The target is a MoaD/ThiS family protein from Actinomycetes.

Target sequence: MPAVTVLIPTLLRPYLDGRSEIGVDLPARGDLSSVLDTLCEGRPLLEQRIRAETGALRRYVNIFVDGEDVRRLGGLDTEVLPGATVMIIQSVAGG

Starting binder: DPPSPAAELFMKELEKEFRKLRKKFRVEKKALMAAASGESPAVRQALLNKLRKKYTEKMFAKYDEMAA

A model of the two together, with the target as the first chain:
């Protein structure tokens, strides 16, 4: 099955060995929360930058699944299909 | 912490660019699906996935350019 491609914004790349994109094997559930769980496994500093302790996305983090803002979809429950592209961006200036 | 005014302005400008790209995507999608009307559902889905990936990458490139 094709992996999910996750595009990584500049400020998060140090937590992922400088990579601007990373492939994530699609978990059995196939939703955004599961993709993020896989991405952040073993990377608690990355997790802290993406989601608050409540598990909610941080306000300055926006995630798009195949070009659509998940806030207009199911949020963290948004379906992520095989071969999808997930784009993570941050609303920080001067970065 | 709430985003700074500069971060809010950045996102407003980025969203303008994203809207332009989504409009282009919708135009290209309509033409693609019409041209592919005789293809199998699997072929049409593969073509659509490729177009979605193309435009998501264009959106990310715009973000990188503006964030640099």
């Amino acid at each position: 099955m094709p992996a999910v491609t996750v595009l990584i914004p500049t400020l998060l790349r140090p937590y992922l060995d400088g990579r601007s994109e990373i492939g994530v094997d699609l978990p059995a559930r196939g939703d955004l929360s599961s993709v993020l769980d896989t991405l952040c496994e073993g990377r608690p500093l990355l997790e802290q930058r993406i989601r608050a302790e409540t598990g909610a996305l941080r306000r300055y983090v926006n995630i798009f699944v195949d070009g659509e803002d998940v806030r207009r979809l199911g949020g963290l429950d948004t379906e992520v299909l095989p071969g999808a592209t997930v784009m993570i961006i941050q609303s920080v200036a001067g970065g | 912490d709430p985003p700074s005014p500069a971060a809010e302005l950045f996102m407003k400008e980025l969203e303008k660019e994203f809207r332009k790209l989504r409009k282009k995507f919708r135009v290209e999608k309509k033409a693609l699906m019409a041209a592919a009307s005789g293809e199998s559902p699997a072929v049409r889905q593969a073509l659509l996935n490729k177009l979605r990936k193309k435009y998501t990458e264009k959106m990310f490139a715009k973000y990188d350019e503006m964030a640099a």

Every structure and outcome here is a prediction, with no laboratory measurement of binding behind it.

The first step applies R52E+Y63L to the starting binder, our initial template. Both swaps sit on helix 2, where R52 rests against the target's D66, while Y63 touches the target's P9 and I89 and hydrogen-bonds to its Q90 backbone. The pair is predicted to be very harmful and is dropped. The variant cannot be placed reliably on the target. Glutamate may repel D66, and leucine lacks tyrosine's hydroxyl, but the two effects can't be separated here.

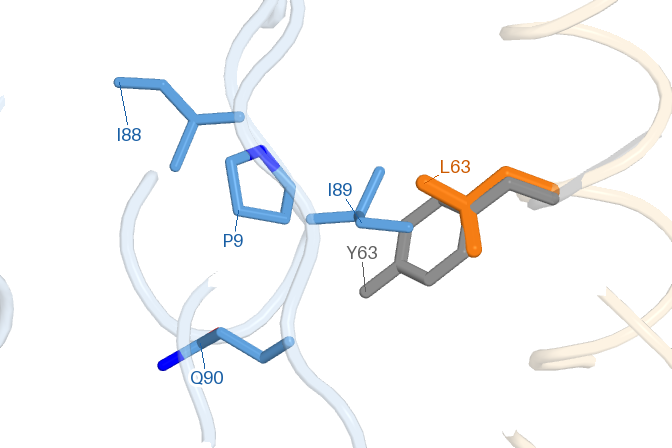
Y63L near target P9, I88, I89 and Q90, with the variant overlaid on the earlier pose, the old side chain gray, the new one orange and the target's residues blue. Here and below, any dashes link polar atoms that lie close in one sampled model; the text counts only contacts that most of the models share.

T56S removes a methyl group from a helix 2 threonine that touches the target's T85 and hydrogen-bonds to its G67 backbone. This is expected to help a great deal, and the variant becomes the template. Serine keeps T85 but loses the hydrogen bond. Elsewhere, binder K53 reaches target T5 and E21, while binder D64 loses its salt bridge to target R13. A smaller side chain may let the helix settle more comfortably.

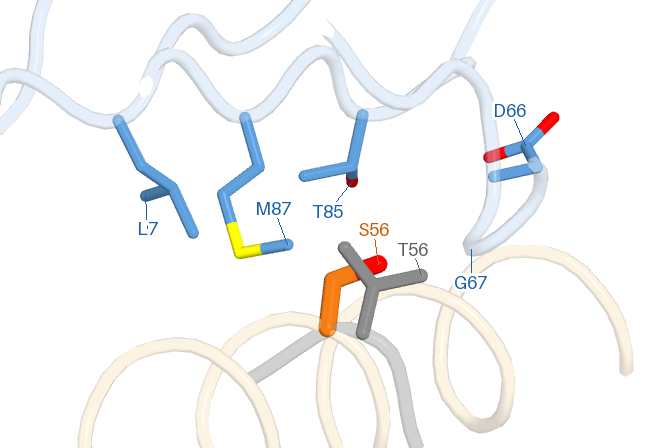
T56S among target L7, D66, G67, T85 and M87.

E57K+F60L stays on helix 2. The binder's E57 lies near a like charge, target E21, and its F60 covers target L7, I8, P9, M87 and I89. Together the swaps are predicted to be helpful, and both are carried forward. K57 forms a salt bridge with E21 and touches L7, while L60 retains L7, P9 and M87. Binder D64 now bonds with target T10 and R13, though a few contacts elsewhere disappear. Turning repulsion into attraction is a plausible reason, but neither swap is tested alone.

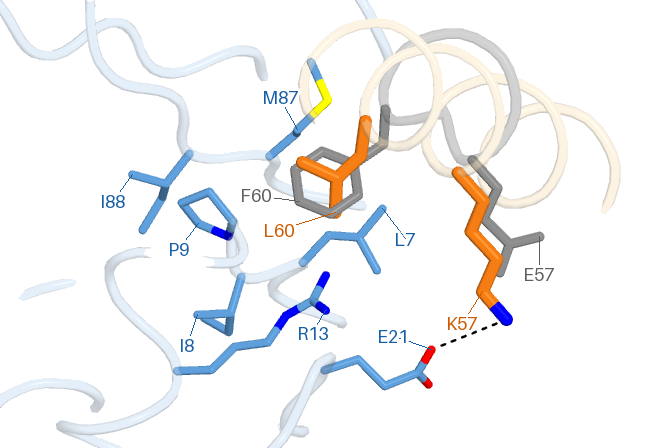
E57K+F60L with target residues including L7, P9, E21 and M87.

A34K puts a charge on helix 1, replacing an alanine with no lasting contact to the target. The prediction is that it is harmless but no gain, so the template stands. The lysine finds no partner either, presumably because it lies away from the interface.

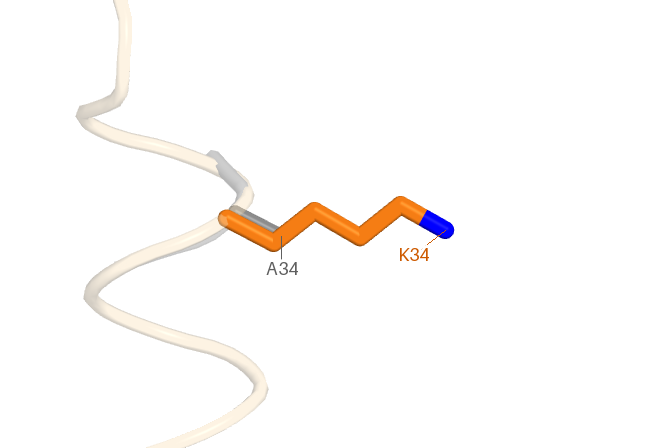
A34K, with no target residue near enough to draw.

Near the start of helix 1, A6H replaces an alanine that only grazes the target's A93 and G94. It is expected to neither help nor hurt, and is not kept. Histidine just brushes G94, and binder K53 regains target T5. The position seems too peripheral for a ring to add much.

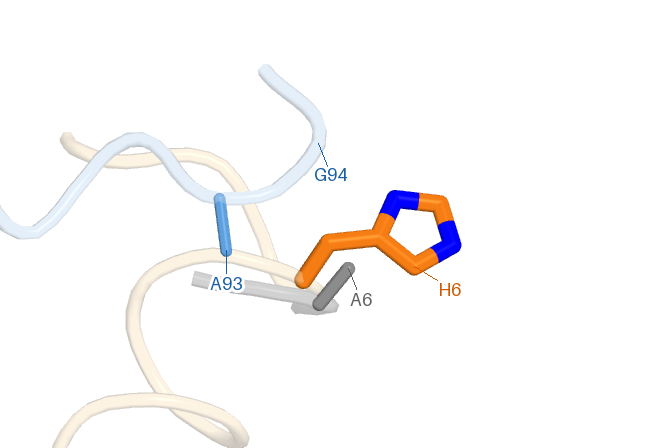
A6H beside target A93 and G94.

M59W+Y63N enlarges one helix 2 residue and shrinks another. M59 lies against target F64, G67 and M87, while Y63 meets target P9, I89 and Q90. This combination is expected to hurt badly, leaving the template as it is. No dependable bound arrangement emerges. Tryptophan may be too bulky and asparagine too short and polar, and either or both could be responsible.

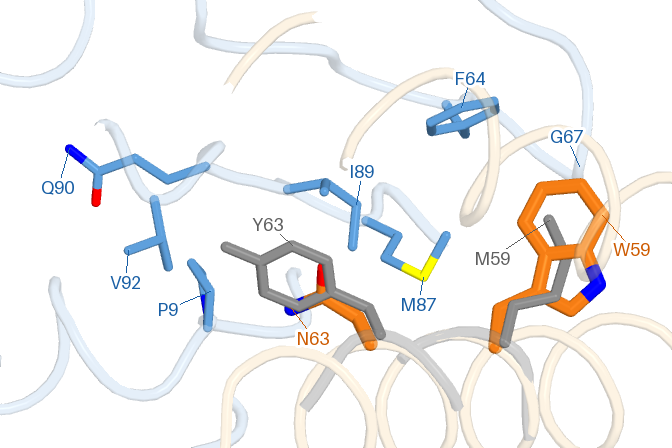
M59W+Y63N with target residues including P9, F64, M87, I89 and Q90.

R22E reverses a charge on helix 1. The arginine hydrogen-bonds to the target's G67 backbone and pairs with its E68, but also sits near its positive R72. The swap is predicted to be harmless, with no advantage to carry forward. Glutamate only skims G67, while binder R52 gains a hydrogen bond to the target's D66 backbone and binder K53 touches target T5. Those gains, plus relief from R72, may offset the lost bonds.

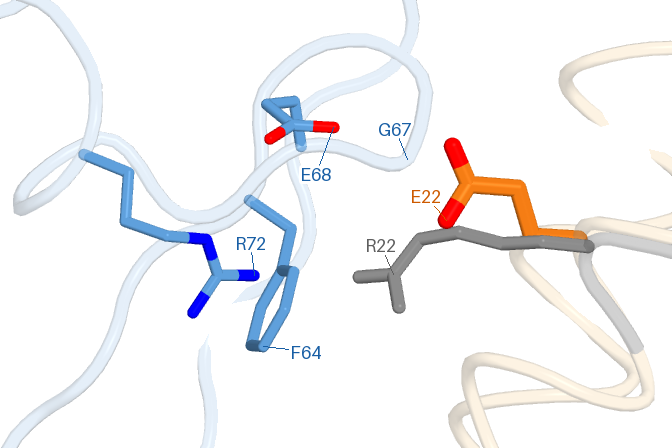
R22E near target F64, G67, E68 and R72.

A6I tries a branched, hydrophobic side chain in place of the binder alanine at the fringe of target A93 and G94. The expected effect is neutral, and alanine stays. Isoleucine makes no consistent contact, which again suggests that this position contributes little.

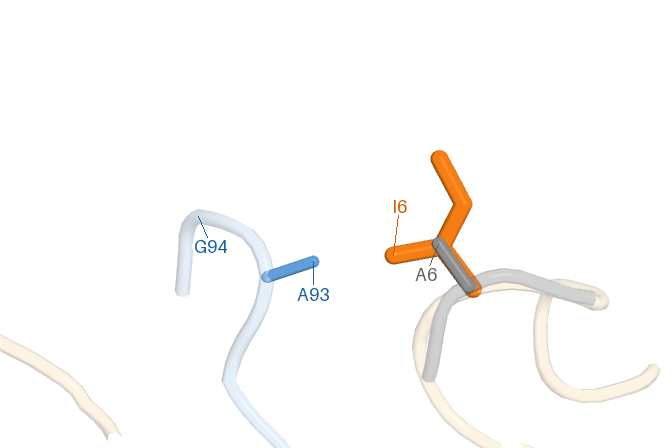
A6I alongside target A93 and G94.

The next step, S56Y+K57H, puts two rings side by side on helix 2. In the template, S56 touches target T85, and K57 touches target L7 while pairing with target E21. The change is predicted to be strongly harmful and is set aside. Tyrosine adds hydrogen bonds to target D66 and G67, and histidine hydrogen-bonds to E21. However, the salt bridges from binder positions 22 and 57 vanish, as do contacts from binder N49 and R52. Bulk at 56 may displace the helix, though the lost charge at 57 could matter too.

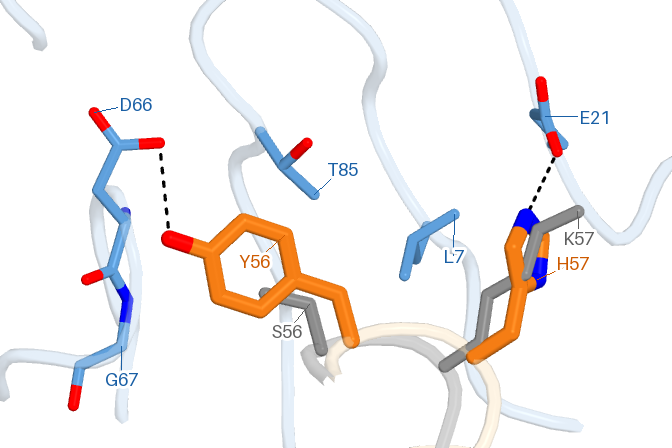
S56Y+K57H among target L7, E21, D66, G67 and T85.

E8D shortens a helix 1 glutamate that has no regular partner on the target. It is expected to help, and it joins the template. Aspartate both touches and hydrogen-bonds to target Y60. The binder's D1 also engages, forming a salt bridge with target R58 and a hydrogen bond to the backbone of target R59. The shorter side chain probably positions its carboxylate better, helping the binder's N-terminus settle against this loop.

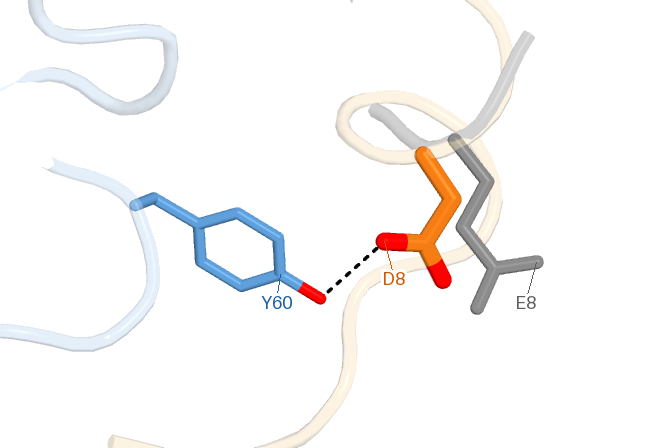
E8D next to target Y60.

D1W replaces that N-terminal aspartate, the partner of target R58 and R59, with a large aromatic residue. The swap is predicted to be harmful, so D1 remains. Tryptophan leans on target Y60 instead, and binder S4 and D8 lose contacts with that ring. It appears to give up a charge pair while competing with its own neighbors.

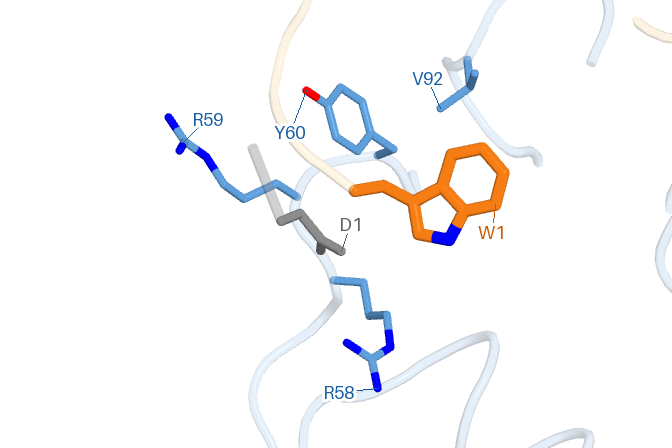
D1W with target R58, R59, Y60 and V92.

On helix 2, M59V substitutes a short, branched side chain for the methionine spanning target F64, G67 and M87. Valine is expected to hurt severely and is not adopted. It reaches only M87, and binder D1 loses contacts with target R58 and R59. The likely problem is that valine is too short to fill this largely hydrophobic site.

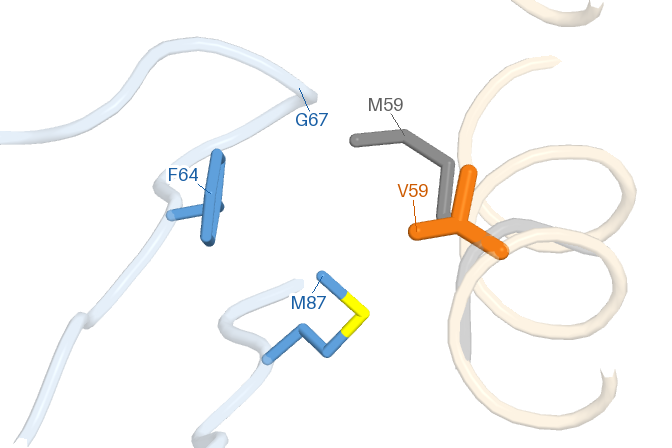
M59V facing target F64, G67 and M87.

Y63R changes the binder tyrosine that lies across target P9, I89 and Q90 and bonds to the Q90 backbone. Predicted to be very harmful, it is left out. Arginine still touches I89 and hydrogen-bonds to the backbones of target Q90 and V92, but the packing against P9 and Q90 goes. Binder D8 also lets go of target Y60, and binder D1 loses its salt bridge. Hydrogen bonds apparently cannot replace the ring's fit.

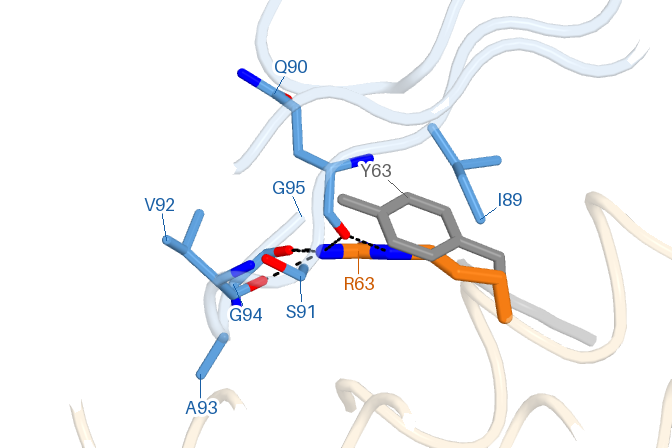
Y63R along the target stretch from I89 to G95.

K53Y exchanges a helix 2 lysine, salt-bridged to target E21, for tyrosine. This step is expected to make little difference, and the template keeps its lysine. Tyrosine rests against target T5 and E21 and hydrogen-bonds to the latter. That looks like an even trade, perhaps because binder K57 already supplies a positive charge there.

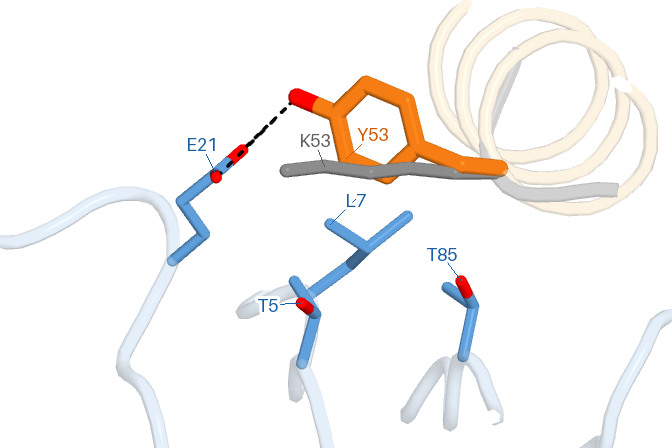
K53Y near target T5, L7, E21 and T85.

Back on helix 1, F10I removes a ring that contacts target S91 in the current template. The swap is predicted to be highly harmful, and phenylalanine stays. Isoleucine has no stable hold on the target. Although binder A7 picks up target A93, binder D1 loses its bonds to target R58 and R59. The ring may help orient this whole end of the binder.

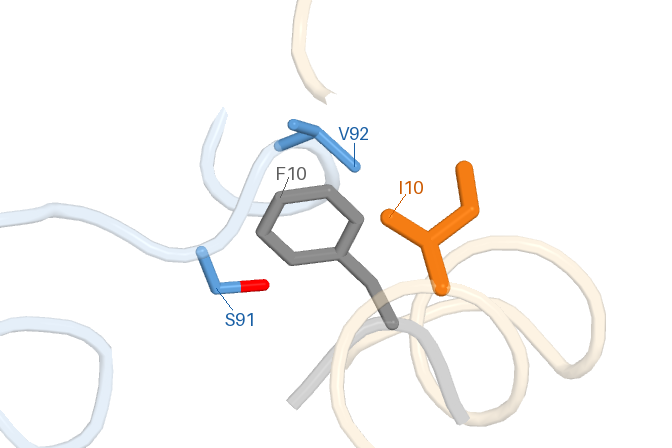
F10I beside target S91 and V92.

A7Q+S56T enlarges a small residue on each helix. Binder A7 touches target Y60, and binder S56 touches target T85. The pair is expected to hurt, so neither swap is kept. Glutamine contacts target S91 and A93 instead of Y60, threonine adds target L7 and M87, and binder D1 loses contacts with target R58 and R59. The result fits the earlier preference for serine at 56, although glutamine may share the blame.

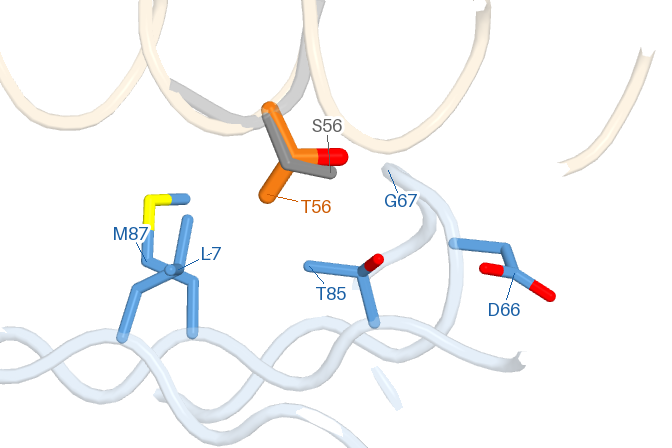
S56T surrounded by target L7, D66, G67, T85 and M87.

R52K trades one positive side chain for another where helix 2 meets target D66. It is predicted to be harmless without improving on the template, which retains arginine. Lysine keeps the contact and adds a salt bridge to D66. That bond may be worth little because charged groups must shed some water to pair up.

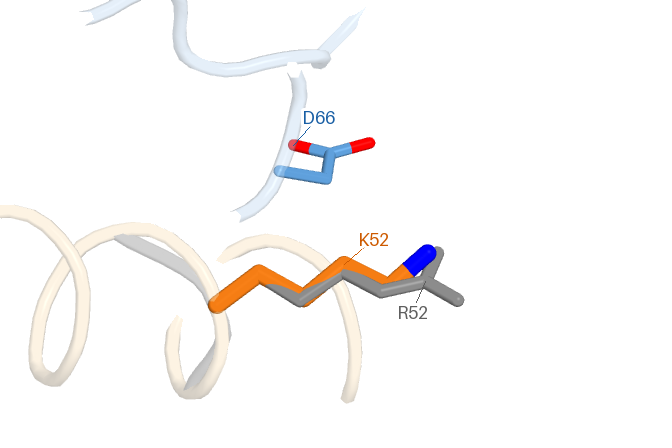
R52K opposite target D66.

M59F puts an aromatic ring where the binder's methionine meets target F64, G67 and M87. This is expected to hurt, and the template is unchanged. Phenylalanine holds G67 and M87 but misses F64, and binder R22 loses its salt bridge to target E68. Since valine also misses F64, the site seems to need methionine's flexible reach as well as its hydrophobicity.

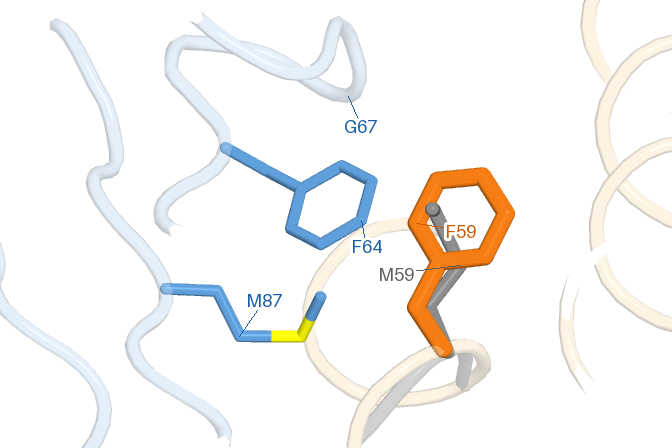
M59F against target F64, G67 and M87.

F18K+Y63R replaces a ring on each helix with a positive charge. Binder F18 covers target F64, M87 and I89, and binder Y63 contacts target P9, I89 and Q90. The combination is predicted to be severely harmful and is discarded. Its position on the target is too uncertain to read contacts from. Y63R is very costly alone, so the share due to F18K is unknown, though a charge is unlikely to suit that oily patch.

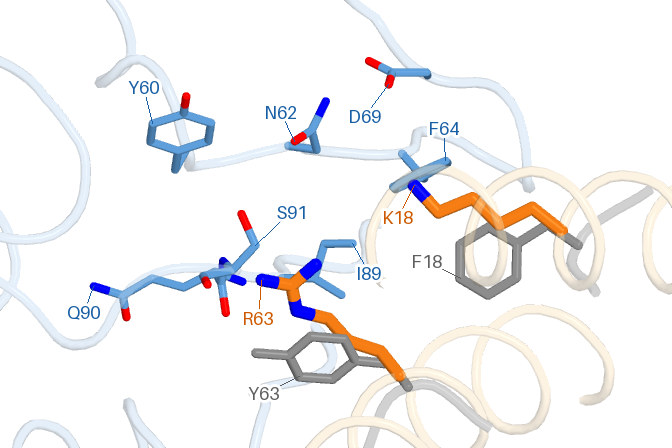
F18K+Y63R overlaid on the earlier pose, with target residues including F64, I89 and Q90.

The best design in the series carries E8D+T56S+E57K+F60L. It is predicted to bind far better than the starting binder, and its interface is modelled with confidence.

Its sequence: DPPSPAADLFMKELEKEFRKLRKKFRVEKKALMAAASGESPAVRQALLNKLRKKYSKKMLAKYDEMAA

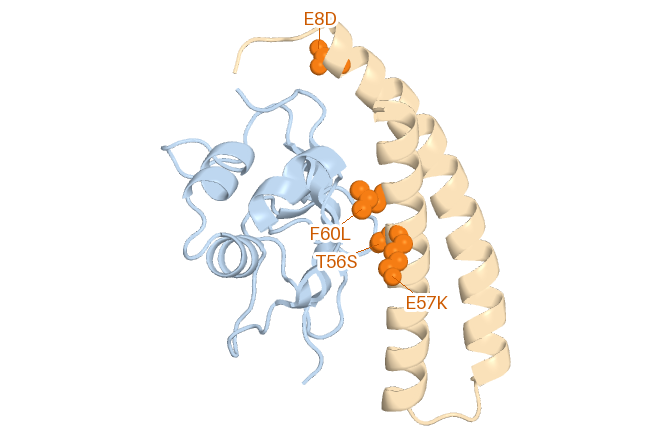
The whole final complex, with the target pale blue, the binder pale orange and the side chains changed by E8D+T56S+E57K+F60L as orange spheres.

For this target, the predictions favor a hydrophobic core laid over its L7, P9, F64, M87 and I89. The binder supplies it with M11 and F18 on helix 1, and M59, L60 and Y63 on helix 2. Single swaps give the clearest support for flexible methionine at 59, tyrosine at 63, small serine at 56 and phenylalanine at 10, beside target S91.

Around that core, the models favor well-placed polar partners: binder D1 for target R58, binder D8 for target Y60 and, with less direct evidence, binder K57 for target E21 and binder D64 for target R13. Binder positions 6, 22, 34, 52 and 53 tolerate the swaps tried without gaining from them. The changes to avoid are adding bulk at 56, shortening or stiffening 59, removing the rings at 10 and 63, and loosening the N-terminus from the target's R58 to Y60 loop.